Researcher: The target is the bacterial ESX secretion-associated protein EspG: MRFALSRLEFDLCWEHLKLGEYPTILTISSHGATSDERRALLAGAWRGLAARGLVERSDLDPRLAGWLELLARPEREVDARLRLDDGPRIRAVAAARRGHAVLAMLTTETLVLQRIDESGLADAVVSLLPTHQTPRSRSISLLATDLEKAASVAGASASKMELALRDNGVPRPDAQKIASVLGGVTRMGQFGTAVRPLRNGSPGPRVRGPYAVSFYDTEEGRWQFTRRPSGDGRDWSTLSPADHQRLVHSVSELLSATG

The starting binder is a nanobody, numbered sequentially along its chain: QVQLQESGGGLVQAGGSLRLSCAASGSTRLADGEGWYRQAPGKQRELVAAITNDGDTGYANSVKGRFTISRDNAANTVYLQMNSLKPEDTAVYYCNVKIQLMDNLTLYYWGQGTQVTVSS

Backbone model:
Amino acid sequence: MRFALSRLEFDLCWEHLKLGEYPTILTISSHGATSDERRALLAGAWRGLAARGLVERSDLDPRLAGWLELLARPEREVDARLRLDDGPRIRAVAAARRGHAVLAMLTTETLVLQRIDESGLADAVVSLLPTHQTPRSRSISLLATDLEKAASVAGASASKMELALRDNGVPRPDAQKIASVLGGVTRMGQFGTAVRPLRNGSPGPRVRGPYAVSFYDTEEGRWQFTRRPSGDGRDWSTLSPADHQRLVHSVSELLSATG
Amino acid sequence: QVQLQESGGGLVQAGGSLRLSCAASGSTRLADGEGWYRQAPGKQRELVAAITNDGDTGYANSVKGRFTISRDNAANTVYLQMNSLKPEDTAVYYCNVKIQLMDNLTLYYWGQGTQVTVSS
């Protein structure tokens, strides 16, 4: 089961269902510069939905309505912000509530909704990534501040990045690899999580996960990147070769740690 | 990888206008925004104008109302329209593309620069 809405149709449905503010990941601009223009645009969108069988009498399709209502207040969610080769940027969320789950994918033109398994939130968003190879390399960890200092000096220059990392005490092979990866990114994205933990049996306020899981694709392959606090009170960054299963595991681990 | 090429600089009298262009090659789909910077001799490079991926613009106080940044996505080109030019606008002008890899990690790509000279 899958729905596709234009941004205008999404605007209409959200207002019709009186769902209030959009979730941050799905925020769009209101259509119509004037009240009359907006009314005309929404009337046209309504007729379009009716022609597609998504409106019966004065009601939206109950599955479509139920999925949009789920997206407005999920119990658990994994979000993704993706910048891939061709096509528009993708904002996505896999959201679950009361045993039901929906994947929403928003581009500049459309919102696509589809049913997913509530146990597969991480897999659903990671599956949006194109196939890519996994580099044969080791993981590299370093102080986040050492990476940030090097980047501020080097800009996008791989040679300056390597030198700056080495000046910060990063071993030469690690500095070379970091510089090569960060300077060669062709696709990228970030996964985050949120939950509404129960308080006395009722959902509480929304709580974001404690960090994010990023990916960077280069010609060498796909890399996972995280920045996490350590027991020494400092943040550490880790760059790791990643396949599908590694990313799903990392995002699932983050979701389990949320709340 | 992004490679940037500025053009449109030159000599102009005070009160005149110039339009700078910055053509990008390579993948700009990763860019979070583009900007124009300038550097006068003996001074630090300073931000002049910026445009975000969403089209929001910002300007240095010294150029507000006189300069306009714009982007043509089909041409993969960013422009700086400079009106009412003053001798103090004399500088090498650089375009830049930024890619924010994470909250505290941004890569900056720079062009080679184009000279703007405003005579009194």
């Amino acid at each position: 089961m899958r729905f596709a809405l234009s941004r205008l149709e999404f605007d209409l449905c959200w207002e019709h269902l009186k769902l209030g503010e959009y979730p941050t990941i799905l925020t769009i601009s209101s259509h119509g510069a004037t009240s009359d223009e907006r009314r005309a645009l929404l009337a046209g969108a309504w007729r379009g939905l009716a022609a597609r069988g998504l409106v019966e009498r004065s009601d939206l399709d109950p599955r479509l309505a139920g999925w949009l209502e789920l997206l407005a207040r999920p119990e658990r969610e994994v979000d993704a912000r993706l910048r891939l080769d061709d096509g528009p940027r993708i904002r996505a969320v896999a959201a679950a509530r009361r045993g039901h789950a929906v994947l929403a994918m928003l581009t500049t033109e459309t919102l696509v909704l589809q049913r997913i398994d509530e146990s597969g939130l991480a897999d659903a968003v990671v599956s949006l990534l194109p196939t890519h190879q996994t580099p044969r390399s080791r993981s590299i960890s370093l102080l986040a501040t050492d990476l940030e200092k090097a980047a501020s000096v080097a800009g996008a220059s791989a040679s300056k990045m390597e030198l700056a990392l080495r000046d910060n005490g990063v071993p030469r092979p690690d500095a070379q690899k970091i510089a090569s990866v960060l300077g060669g990114v062709t696709r990228m994205g970030q996964f985050g999580t949120a939950v509404r933990p129960l308080r006395n049996g009722s959902p509480g306020p929304r709580v974001r996960g404690p960090y994010a899981v990023s990916f960077y694709d280069t010609e060498e392959g796909r890399w996972q990147f995280t920045r996490r606090p350590s027991g020494d009170g400092r943040d550490w960054s880790t760059l790791s070769p990643a396949d599908h299963q590694r990313l799903v595991h990392s995002v699932s681990e983050l979701l389990s740690a949320t709340g | 990888q992004v490679q940037l090429q500025e053009s449109g600089g030159g000599l102009v009298q005070a009160g005149g206008s110039l339009r700078l262009s910055c053509a990008a090659s390579g993948s700009t789909r990763l860019a979070d925004g583009e900007g124009w910077y300038r550097q006068a001799p003996g001074k630090q490079r300073e931000l002049v104008a910026a445009i975000t991926n969403d089209g929001d613009t910002g300007y240095a106080n010294s150029v507000k109302g006189r300069f306009t940044i714009s982007r043509d996505n089909a041409a993969n080109t960013v422009y700086l329209q400079m009106n009412s030019l003053k001798p103090e606008d004399t500088a090498v002008y650089y375009c830049n593309v930024k890619i924010q890899l994470m909250d505290n990690l941004t890569l900056y790509y720079w062009g080679q620069g184009t000279q703007v000279t405003v005579s009194s």

Where does it sit?

Modeller: Binder CDR1 lies against the target's R83, D85, R89 and the stretch from V185 to M188. CDR3 covers the target's helical L147, E148, A151 and L182, strand residues Y216 and F225, and loop residue A156. All structures and effects here are computed by prediction, not measured.

Researcher: How does the first trial, N104Y, compare with the parent sequence in affinity?

Modeller: It is predicted to match it closely. In CDR3, asparagine hydrogen-bonds to the target's E148. Tyrosine instead packs against target E148 and R227 and hydrogen-bonds to S237, apparently an even trade. The parent sequence stays.

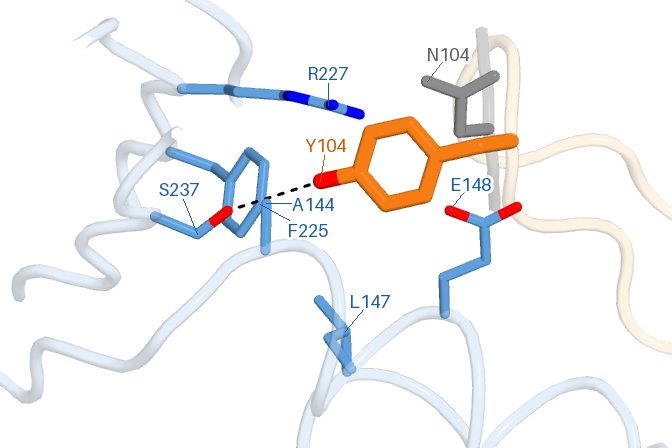
N104Y near target E148, R227 and S237, with the old side chain gray, the new one orange and target residues blue. Throughout, dashed lines are the polar contacts of just the one model drawn; the text counts only contacts that most of the models share.

Researcher: Is N53D+Y108F a downgrade?

Modeller: Yes, a predicted downgrade. CDR2 residue 53 goes from grazing the target's R89 to forming a salt bridge with it, and CDR3 residue 108 keeps its backbone hydrogen bond to target A156. These contacts do not explain the loss, and neither replacement is kept.

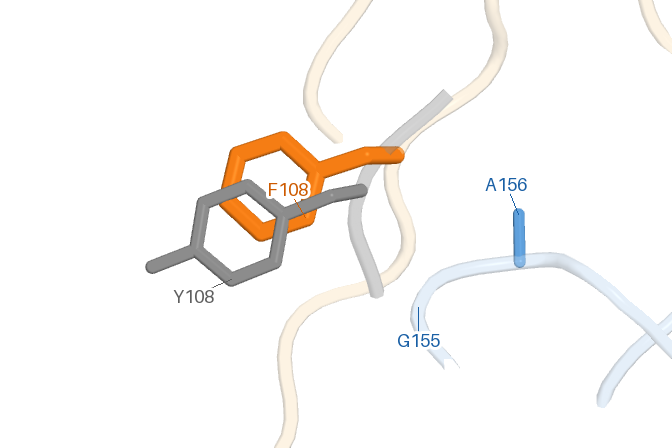
Y108F beside target G155 and A156.

Researcher: Does N104Q+L105S improve complementarity?

Modeller: No, predicted binding worsens greatly, and the variant has no reliable placement. In the parent sequence, binder N104 bonds to target E148 while binder L105 rests on target L147 and A151. Small, polar serine may fail to cover that hydrophobic patch, though glutamine could share the blame.

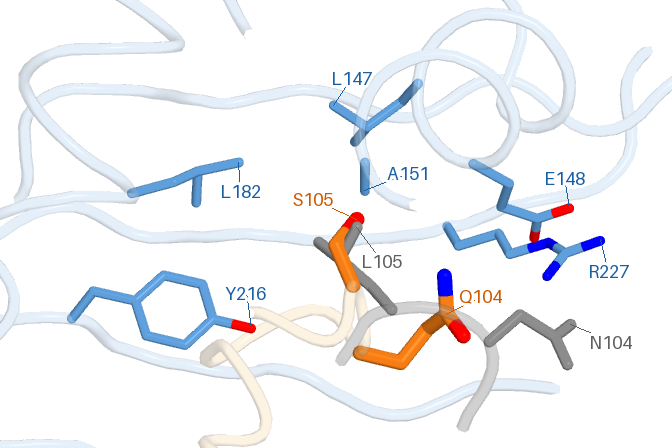
N104Q+L105S laid onto the parent sequence's pose, near target L147, E148 and A151.

Researcher: How does R29H compare?

Modeller: It is predicted to outperform the parent sequence. In CDR1, arginine hydrogen-bonds to the backbone of target D85. Histidine bonds to the backbones of target L84 and T186 instead, still packing on D85, so the compact ring may bridge these segments better. Binder S27 also gains a hydrogen bond to target V185's backbone, and binder D32 a salt bridge to target R89. R29H joins the parent sequence.

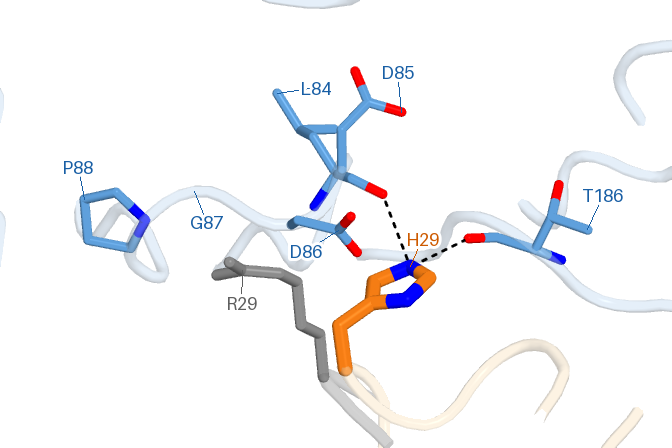
R29H among target L84, D85 and T186.

Researcher: Should N104L be considered a downgrade?

Modeller: Yes, according to the prediction. Leucine still packs against target E148 but cannot hydrogen-bond. Unlike tyrosine, it offers no polar group in exchange, which may suit this charged neighbour poorly. We keep asparagine.

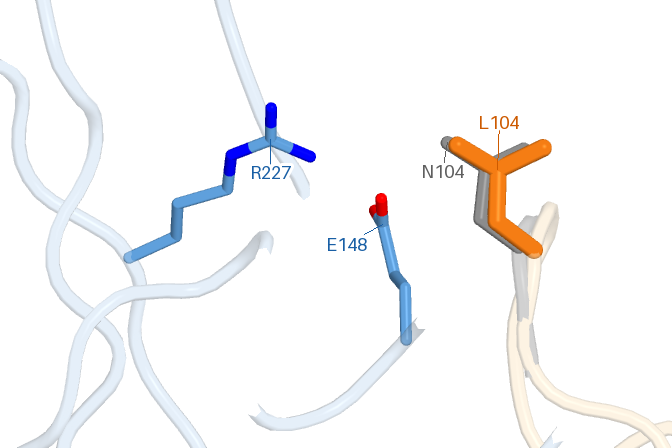
N104L near target E148 and R227.

Researcher: Does N53S+N104L improve the fit?

Modeller: No, modelled binding worsens. Serine, like asparagine, only brushes target R89, while leucine leaves target E148 for F225. Since N104L also loses alone, it is the likelier cause. Both are dropped.

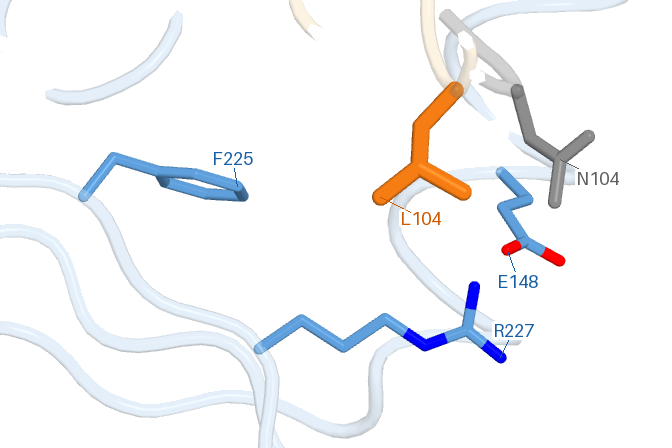
N104L near target E148, F225 and R227.

Researcher: Where does H29E stand against the parent sequence?

Modeller: It is predicted to fall far short. Glutamate keeps the backbone bond to target R89 but loses histidine's contacts with target L84, D85 and T186. Binder L107 and Y109 also come off target A156. A negative charge beside the target's D85 and D86 is plausibly repelled, so histidine stays.

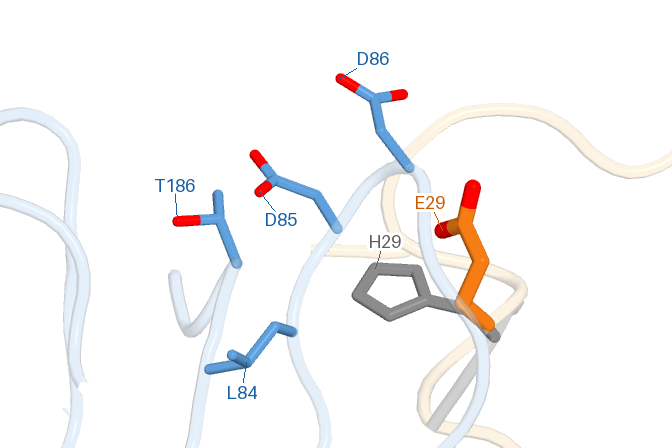
H29E near target L84, D85, D86 and T186.

Researcher: Is L101W+Y109R a step down?

Modeller: Yes, a predicted step down. In CDR3, tryptophan retains leucine's packing against target L182, V185, M188 and Y216 and adds a backbone bond to Q190. Arginine largely gives up tyrosine's packing on target A156, and binder N104 loses its bond to target E148. Either the extra bulk or the lost aromatic contact could be responsible. Neither replacement is retained.

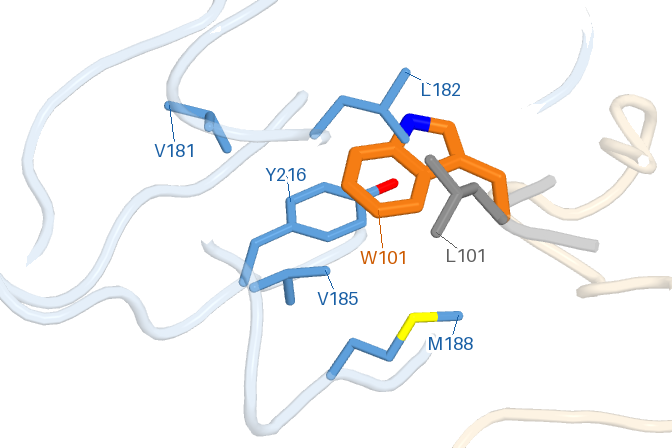
L101W among target L182, V185, M188 and Y216.

Researcher: Does N104G+Y108S improve complementarity?

Modeller: No, predicted binding is about unchanged. Glycine has no lasting target contact, and serine loses the backbone bond to target A156. Binder M102 moves from target F225 to R83, M188 and G189, which may compensate. The bond to target E148 thus appears dispensable, but the parent sequence stands.

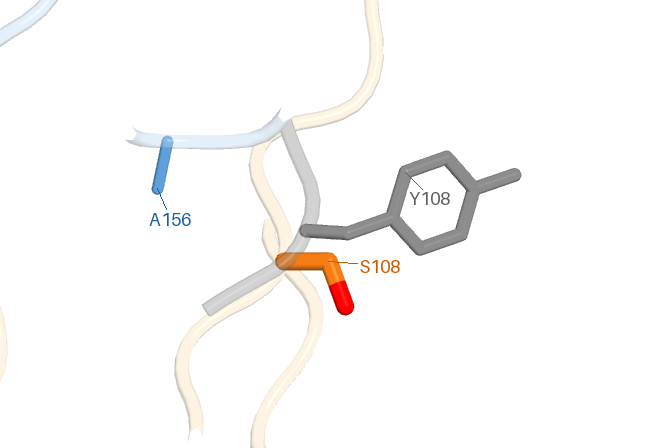
Y108S near target A156.

Researcher: How does N104H+L107Y compare?

Modeller: Its predicted affinity is much the same. Histidine packs on target E148 without asparagine's hydrogen bond, while tyrosine extends CDR3 residue 107's contact from target A156 to G155 and L182. There seems to be room for a ring, but the pair brings no net gain and is set aside.

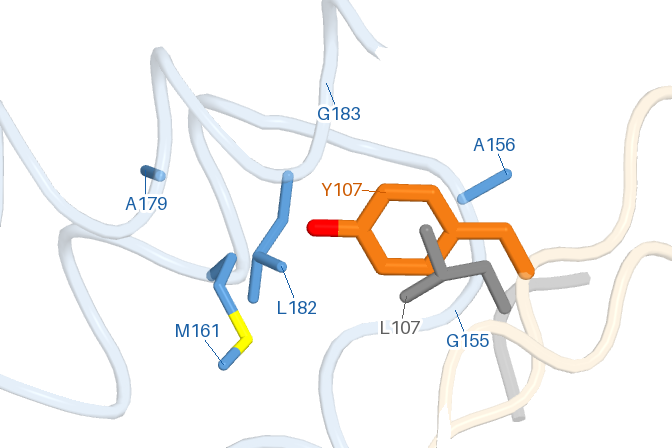
L107Y near target G155, A156 and L182.

Researcher: Is D32N a downgrade?

Modeller: No, essentially a lateral move in the prediction. In CDR1, aspartate's salt bridges to target R83 and R89 give way to a hydrogen bond with R83. A neutral polar partner appears sufficient, perhaps because water weakens exposed charge pairs. Aspartate remains.

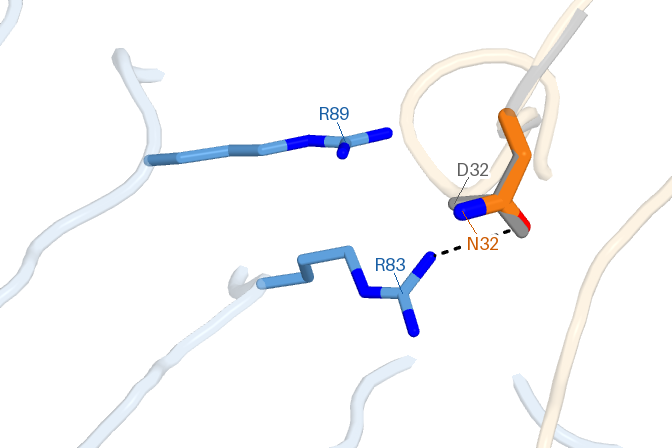
D32N beside target R83 and R89.

Researcher: Does N53Y+Y108D improve the fit?

Modeller: Yes, predicted binding improves. Tyrosine packs against target R89, which asparagine hardly reaches, although binder D32 loses its salt bridge there. Residue 108 keeps its backbone bond to target A156. An aromatic face suits arginine's flat, charged end, but the credit cannot be divided between the replacements. Both enter the parent sequence.

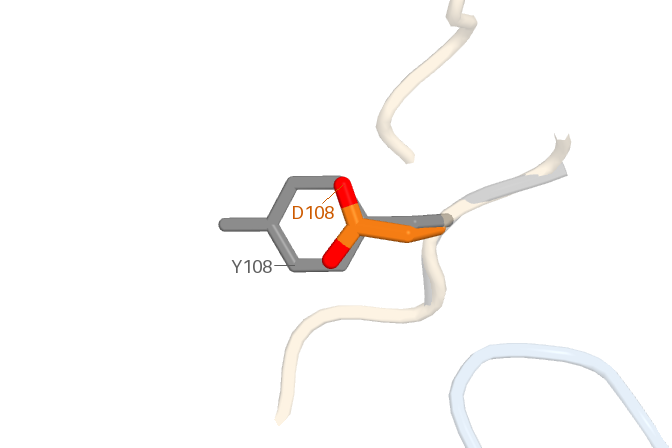
Y108D, with no target residue close enough to be drawn.

Researcher: How does M102A+D108T compare?

Modeller: It is predicted to outperform the parent sequence. In CDR3, methionine packs on target L147, Y216 and F225, whereas alanine only skims Q190, Y216 and F225. Threonine preserves the backbone bond to target A156. Binder framework residue Q1 gains a backbone bond to target G183, while binder N104 loses its bond to target E148 and binder L105 leaves target A151. The loop may settle more comfortably, but the contacts do not clearly explain the gain. Both are carried forward.

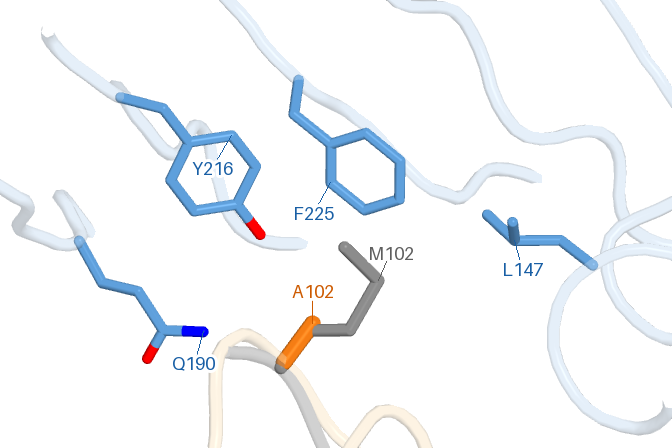
M102A near target L147, Q190, Y216 and F225.

Researcher: Would S27E+A102F be a downgrade?

Modeller: Yes, a computed downgrade. In CDR1, glutamate exchanges serine's hydrogen bond to target V185's backbone for packing on T186. Phenylalanine, despite its size, only grazes target Y216, and binder Q1 loses its bond to target G183. Either replacement could be at fault, and both are discarded.

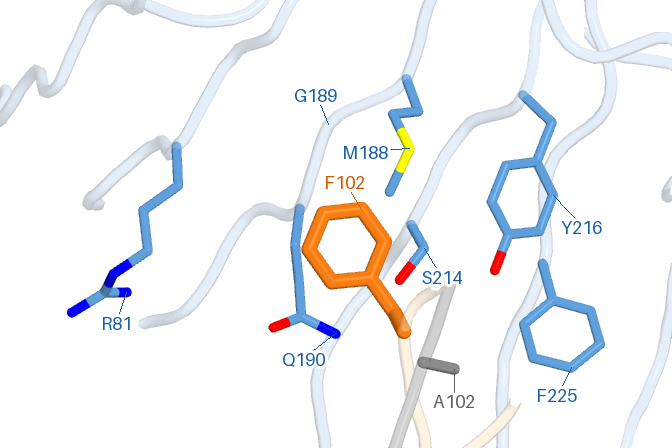
A102F near target Q190, Y216 and F225.

Researcher: Does L101N+A102I improve complementarity?

Modeller: No, predicted binding worsens sharply. Asparagine contacts target Y216 but abandons leucine's packing on L182, V185 and M188. Isoleucine settles against target G189 and Q190. Placing a polar residue in that hydrophobic patch is a likely cost, though it is not isolated here. The parent sequence is unchanged.

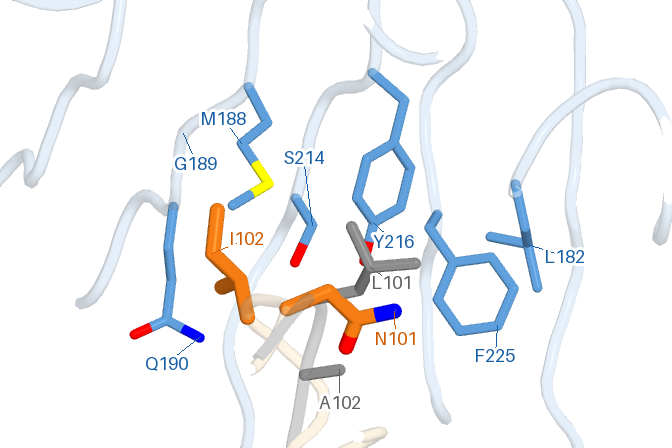
L101N+A102I near target L182, M188, Q190 and Y216.

Researcher: How does I99D fare?

Modeller: It is predicted to fall far short. CDR3's isoleucine has only light contact with target M188, and aspartate has no steady partner. Yet the binder shifts, and its Q1, S27 and H29 lose bonds to target G183, V185 and L84, respectively, while H29 finds other partners. Isoleucine may support the loop's shape, and it stays.

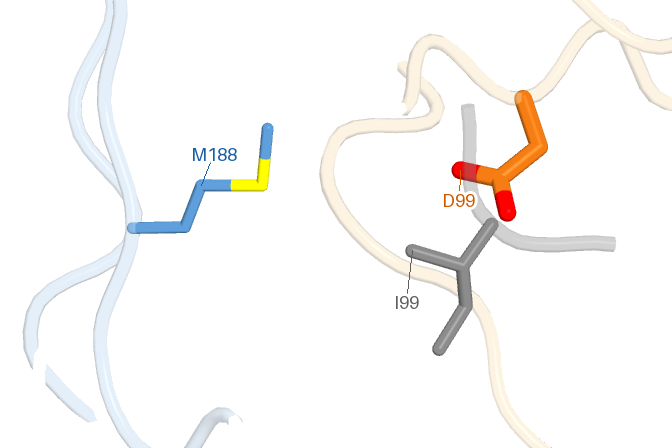
I99D near target M188.

Researcher: Is Y53F+I99Y a downgrade?

Modeller: Yes, a predicted one. Phenylalanine packs on target R89 as tyrosine does, but tyrosine at 99 holds no lasting target contact. The same bonds from binder Q1, S27 and H29 disappear, which points toward position 99 without excluding the lost hydroxyl at 53. Neither is adopted.

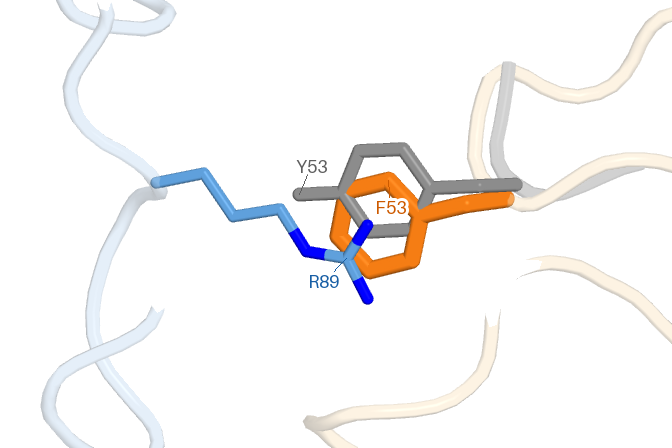
Y53F beside target R89.

Researcher: Which design is best overall?

Modeller: The one carrying R29H+N53Y+M102A+Y108T relative to the start: QVQLQESGGGLVQAGGSLRLSCAASGSTHLADGEGWYRQAPGKQRELVAAITYDGDTGYANSVKGRFTISRDNAANTVYLQMNSLKPEDTAVYYCNVKIQLADNLTLTYWGQGTQVTVSS

It is predicted to bind far better than the starting design, with a confidently modelled interface.

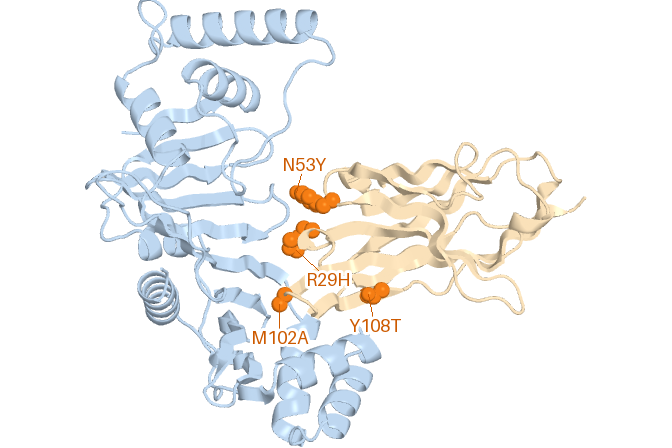
The final complex, with the target pale blue, the binder pale orange and side chains that differ from the start as orange spheres.

Researcher: What does this target want from a binder?

Modeller: In CDR1, the predictions favor histidine at 29, bridging the target's L84 and T186 backbones, and a polar residue at 32 facing target R83. Binder S27 and L30 also hold the target's V185 region, though neither is varied alone. In CDR3, they favor isoleucine at 99 and, judging from paired replacements, leucine at 101 and 105 to cover the hydrophobic surface around target L147, L182, M188 and Y216.

Tyrosine at 53 against target R89 and small alanine at 102 are also favored, each as part of a pair. Binder residues 107 to 109 lie along target A156, with 108 bonding through its backbone and accepting varied side chains. Position 104 is fairly tolerant, although leucine fares poorly.

The predictions argue against acidic residues at binder positions 29 and 99 and, less directly, against small polar residues at 101 and 105. Extra bulk or an added salt bridge does not by itself promise better predicted binding.